Substitutions in a nanobody against a CheX-like protein

The target is a chemotaxis phosphatase CheX-like domain-containing protein from Selenomonadaceae.

Target sequence: MKILIVDDARIAVSQRLEADGSPLVVGLAACEDAFFTLAGGYSGVSLDGMEELAVDAVSELFNVINGRFSSEMRARRHAVSIVDPPRHRYGAALPADAPISRPIASPFGTMRIAAAREEFLPA

Starting nanobody, numbered sequentially rather than by an antibody scheme: QLQLVESGGGLVQAGGSLRLSCTASGSTSSMGWFRQGPGKEREFVAVILVFIGKTYYVDSVKGRFTISRDNAKNTLYLQMNSLKSEDTAVYYCAATTLENPGVQYWGKGTRVTVSS

Computed backbone of the complex, before any changes:
């Protein structure tokens, strides 16, 4: 798999999970335009100037995605659960050297998903 | 397909109050109100994110309008106080779902007229 580096990420979200007794942190990063377009799709609101709503919308979506991931993994006999609510940071990017890091093309633009055994967003 | 049915519109004097309702036929991820005044484009009024319950408003209605939702009845409300003539519009209920991301569903609208 060739990883396409998206170097314009402005907003990142991460969530701490536990998988088969081990920590797992999953993250999503996007450039500002893609992030707000995704948030607009979830919330139904054009979000220019409404940053709190945009973050909350993407965080809620991320929590839903990880909940569905956890349920699917449990169906495959992997004990996966969400540990904490999502976190966000402005001006942050996901590490390119994360054990799992993959660009995703979407109608909203290119995004990056990453996973690691420890938190990678700054405090 | 998600269906949204609004009610509660009417004629009200400036300074008065009105409560709009919208019942959804199924699960939603967001629900909100938009309005379209005479000769204007449809504009955002208020939204609630259904799972966390947080609410957001356009600046012109903050402090006067309150959006809320009754989960048991799957019904969205807009309490409109201190109404002004510029609030005259057709008010539309809107919603999104997880099943069709990026697709917004609309009600048929309910008319609010604020007289001086």
């Amino acid at each position: 798999m060739k990883i396409l580096i998206v170097d314009d990420a402005r907003i990142a979200v991460s969530q701490r999970l536990e998988a088969d007794g081990s920590p797992l942190v999953v993250g999503l990063a996007a450039c500002e335009d893609a992030f707000f377009t995704l948030a607009g799709g979830y919330s139904g609101v054009s979000l220019d100037g409404m940053e709190e709503l945009a973050v909350d919308a993407v965080s809620e979506l991320f929590n839903v995605i990880n909940g569905r991931f956890s349920s699917e993994m449990r169906a495959r006999r992997h004990a996966v659960s969400i540990v904490d609510p999502p976190r966000h940071r402005y001006g942050a990017a996901l590490p390119a050297d994360a054990p799992i890091s993959r660009p995703i093309a979407s109608p909203f633009g290119t995004m990056r998903i990453a996973a690691a055994r420890e938190e990678f967003l700054p405090a | 397909q998600l269906q949204l049915v609004e009610s509660g519109g009417g004629l009200v004097q400036a300074g008065g109050s009105l409560r709009l309702s919208c019942t959804a036929s199924g699960s939603t991820s967001s629900m909100g109100w938009f309005r379209q005044g005479p000769g204007k484009e449809r504009e955002f009024v208020a939204v609630i994110l259904v799972f966390i319950g947080k609410t957001y408003y356009v600046d012109s209605v903050k402090g006067r309008f309150t959006i809320s939702r009754d989960n048991a009845k799957n019904t969205l409300y807009l309490q409109m106080n201190s109404l002004k003539s510029e609030d005259t519009a057709v008010y539309y209920c809107a919603a999104t779902t997880l099943e069709n991301p990026g697709v917004q569903y609309w009600g048929k609208g309910t008319r609010v007229t604020v007289s001086s």

Every structure and every change in binding described here is a computed prediction, with no measurement behind it.

The first variant carries F51→L in the nanobody and is a better predicted binder. Phenylalanine lies against E60 and V64 on a target helix; leucine gives up V64 but keeps the E60 contact, including a hydrogen bond from its own backbone. The smaller, more flexible side chain may fit the helix more easily, though the contacts alone do not explain the gain. This variant becomes the working design.

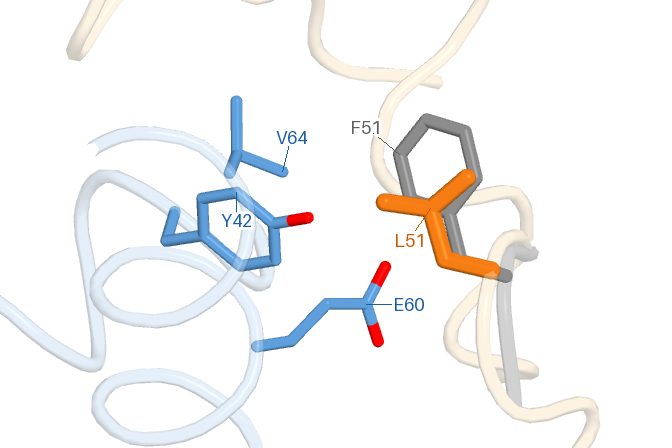
F51→L near target Y42, E60 and V64, with the old side chain gray, the new one orange and target residues blue. These views use one predicted model apiece and draw its polar contacts as dashes; a bond that most other predictions lack is treated as absent in the text.

With L49→T, computed binding goes down sharply. The binder's leucine reaches across target Y42, S43, L53, D56 and A57, whereas the threonine variant has no reliable modelled placement. A shorter, polar side chain probably cannot fill this space between helices.

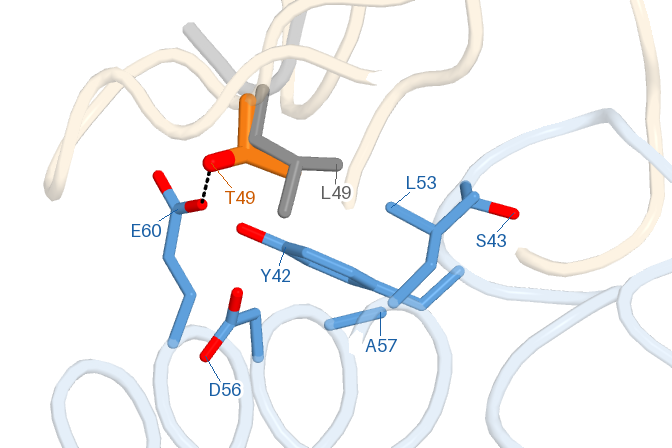
L49→T among target Y42, S43, L53, D56 and A57.

Y56→K is computed to be strongly unfavorable. The binder's tyrosine rests against target E52, L53 and D56 and hydrogen-bonds to D56. Lysine might seem suited to these acidic neighbors, yet it yields no dependable complex, suggesting that charge cannot replace the ring and its hydroxyl.

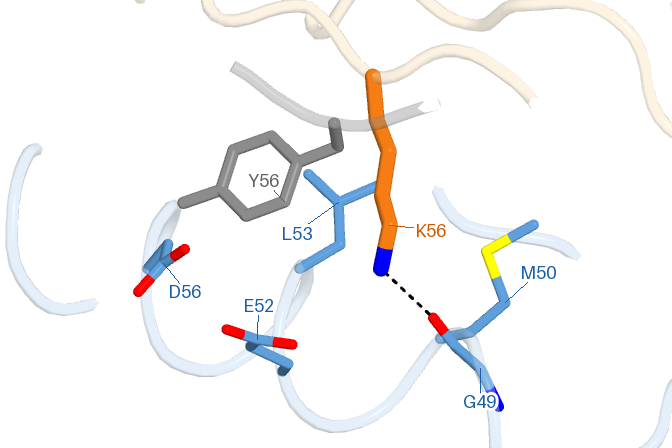
Y56→K beside target M50, E52, L53 and D56.

The L49→A variant is a far poorer predicted binder than the working design. Its position on the target is uncertain, but a lone methyl group would be expected to leave empty most of the space that leucine fills between target S43, L53 and A57.

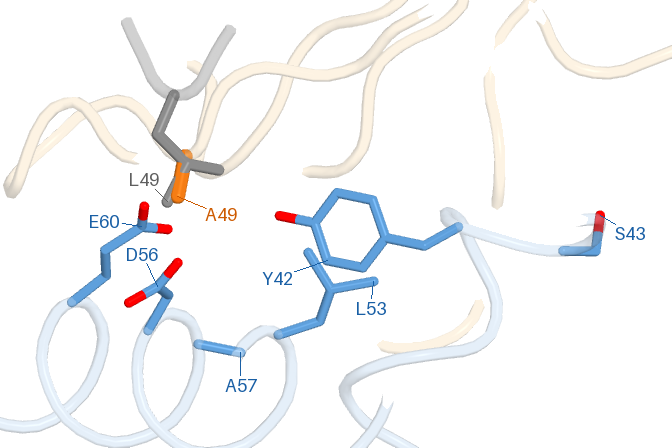
L49→A with target Y42, S43, L53, D56 and A57.

For L49→I, computed binding falls steeply, and no convincing arrangement replaces the leucine contacts. Isoleucine matches leucine in size and is similarly hydrophobic, but it branches nearer the backbone. The site therefore appears to select for shape as well as nonpolar bulk.

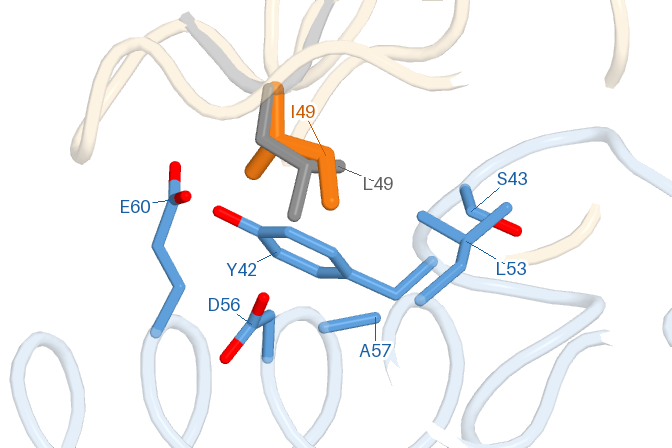
L49→I laid onto the working design's pose, near target S43, L53, D56 and A57.

L49→R is highly unfavorable in the computation, which leaves the complex poorly defined. Although target D56 and E60 offer negative charge nearby, a long, charged side chain is probably hard to accommodate where leucine meets the target's nonpolar L53 and A57. The working design keeps L49.

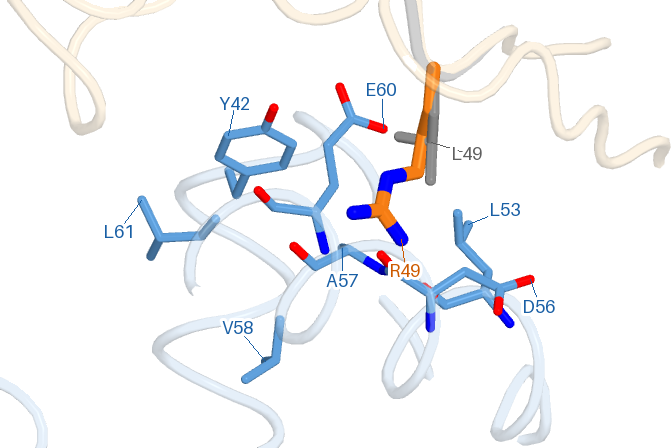
L49→R overlaid on the working design's pose, with target L53, D56, A57 and E60.

Substituting S30→T gives a poorer predicted binder. Serine sits against target S43 and hydrogen-bonds to its backbone, while threonine only grazes target Y42. The binder's L49 also loses its contacts with Y42 and S43, so the added methyl group may push this part of the interface apart.

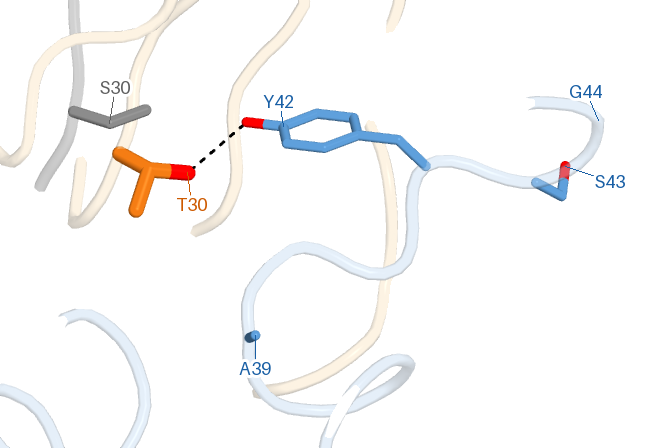
S30→T next to target A39, Y42, S43 and G44.

With T96→N, computed binding goes down. Threonine hydrogen-bonds to the backbone of target Y42; asparagine bonds to that of target G41 instead, and the binder's S30 picks up a bond to the Y42 backbone. These replacements apparently do not compensate, perhaps because the shorter threonine has the better geometry.

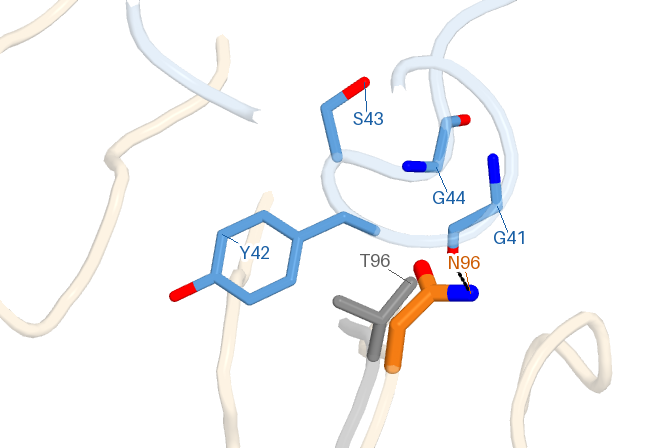
T96→N alongside target G41, Y42, S43 and G44.

S29→N is computed to be favorable. Both side chains lean on target Y42, and elsewhere the binder's F44 gains a contact with L47 in a target loop. The larger amide may cover the tyrosine better or subtly shift how the nanobody sits. N29 joins L51 in the working design.

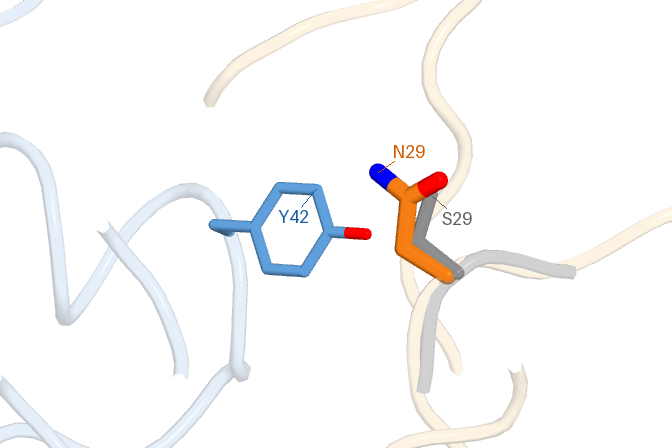
S29→N beside target Y42.

S30→A leaves computed binding about the same. Alanine still touches target S43 but cannot make serine's hydrogen bond, and the binder's L49 loses contact with target A57. Small size thus seems to matter more here than the hydroxyl. The working design retains serine.

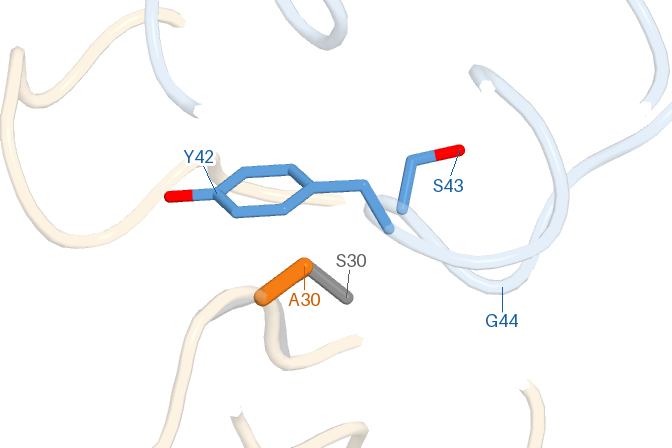
S30→A near target Y42, S43 and G44.

The variant with S30→L is a much poorer predicted binder. Serine's close fit against target S43 gives way to a complex that cannot be placed reliably, as would be expected if there is little room beside the target backbone.

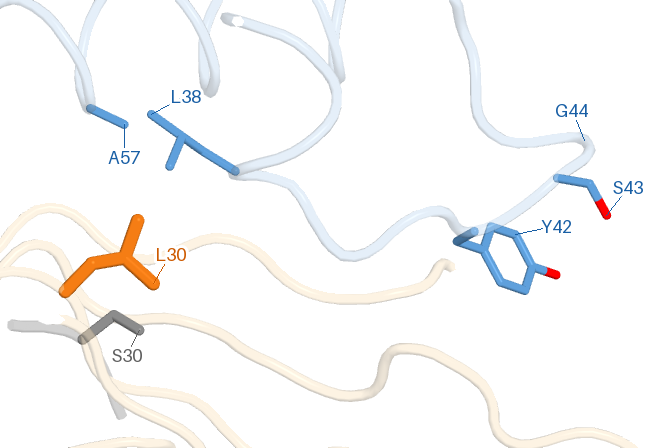
S30→L with target L38, Y42, S43, G44 and A57.

After N29→Y, predicted binding is essentially unchanged. Tyrosine keeps the contact with target Y42, reaches target L61, and hydrogen-bonds to the backbones of A57 and L61. The binder's S30 and P101 also gain interactions with Y42, and its G102 with target G41. In exchange, binder F44 leaves target L47, binder L49 leaves Y42, and binder I52 loses its backbone hydrogen bond to target E60. Gains and losses plausibly cancel, and N29 stays.

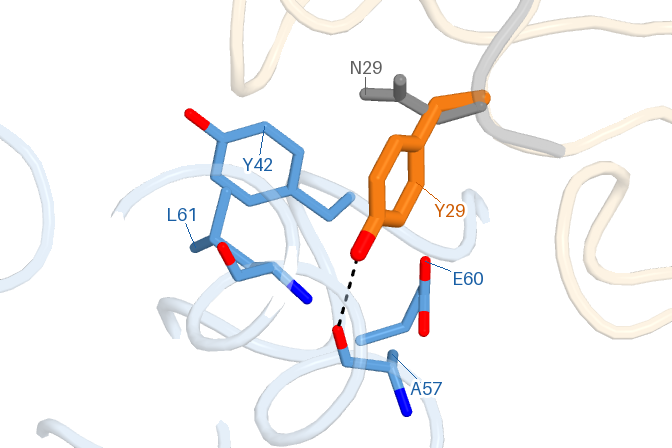
N29→Y among target Y42, A57, E60 and L61.

T96→R sends computed binding far down. Threonine both touches target Y42 and bonds to its backbone, while arginine gives no trustworthy model of the complex. Taken with the asparagine variant, this suggests a site suited to a short side chain.

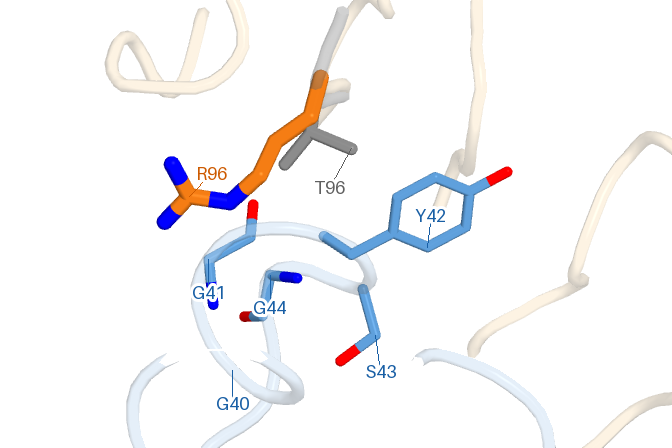
T96→R laid onto the working design's pose, beside target G40 through G44.

G102→A makes a far poorer predicted binder, with no settled position on the target. The binder's glycine only brushes target G41, so its contacts say little about why. A methyl group may crowd the approach, or the binder loop may need a backbone conformation that glycine adopts more readily.

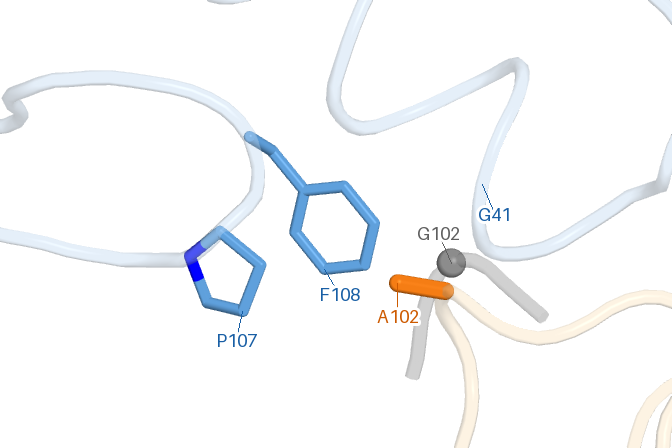
G102→A superimposed on the working design's pose, near target G41, P107 and F108.

S30→H is computed to be very unfavorable. No credible interface emerges once the ring replaces serine beside target S43. The series at this position fits a size limit: alanine is tolerated, threonine is costly, and leucine and histidine are much more so.

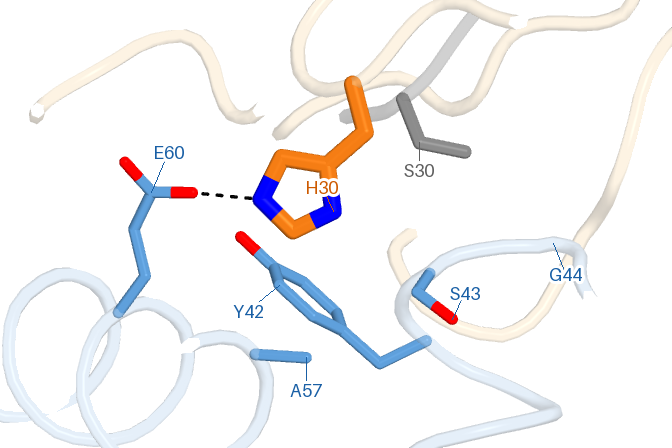
S30→H with target Y42, S43, G44, A57 and E60.

Computed binding drops with N29→T. Threonine still meets target Y42, but the binder's F44 loses target L47. That contact is also missing with serine at position 29, and with tyrosine, whose added interactions may make up for it. The working design keeps asparagine.

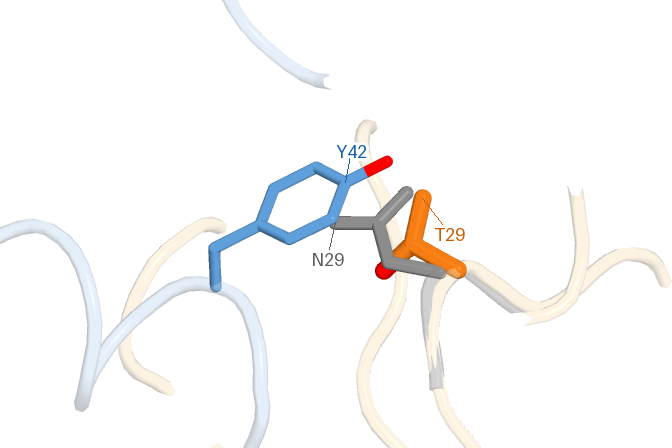
N29→T next to target Y42.

The I52→F variant is a better predicted binder. The hydrogen bond from this residue's backbone to target E60 remains, and the ring now lies against target E60, N63 and P86. The binder's L51 also reaches N63. This broader packing seems to outweigh the loss of binder L49's contact with target Y42 and of the salt bridge from binder K54 to target E52. The substitution is kept.

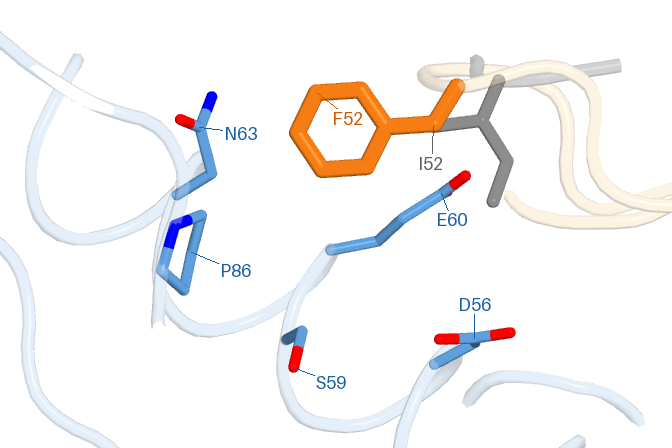
I52→F among target D56, S59, E60, N63 and P86.

The best design overall carries S29→N/F51→L/I52→F. It is a far better predicted binder than the start, and its interface is modelled with confidence.

Final sequence: QLQLVESGGGLVQAGGSLRLSCTASGSTNSMGWFRQGPGKEREFVAVILVLFGKTYYVDSVKGRFTISRDNAKNTLYLQMNSLKSEDTAVYYCAATTLENPGVQYWGKGTRVTVSS

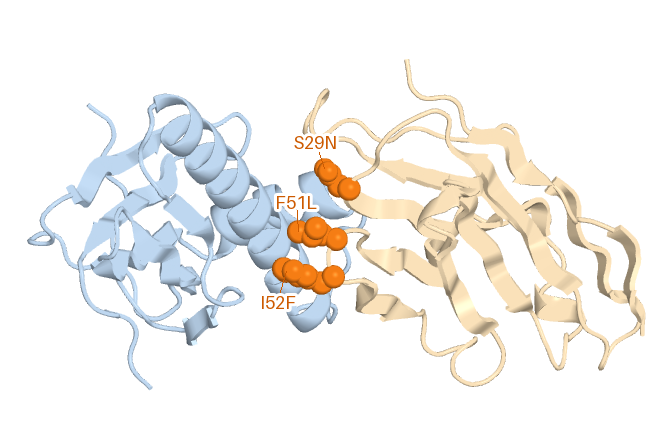
The whole final complex, with the target pale blue, the binder pale orange and the side chains that differ from the start as orange spheres.

Against this target, the predictions favor close packing along the helix that runs through E52 to V64. Binder position 49 calls for leucine, fitted among target S43, L53, D56 and A57, and position 56 for tyrosine, which combines packing with hydrogen bonds. Leucine at 51 and phenylalanine at 52 cover target E60 and N63 while their backbones bond to E60. Around target Y42 and S43, the preferred binder residues are asparagine at 29 (tyrosine does about as well), serine or alanine at 30, threonine at 96 and glycine at 102.

Other binder residues support the modelled interface but are not varied here: F44 and V47 make hydrophobic contacts around target V45, K54 pairs with target D56, L98 meets target V64, and Q104 bonds to the backbone of target G44. The predictions disfavor changing the shape or polarity of binder L49, adding bulk at 30 or 102, lengthening 96, and placing serine or threonine at 29. They also disfavor positive charge at 49 or 56, even with acidic target residues close by.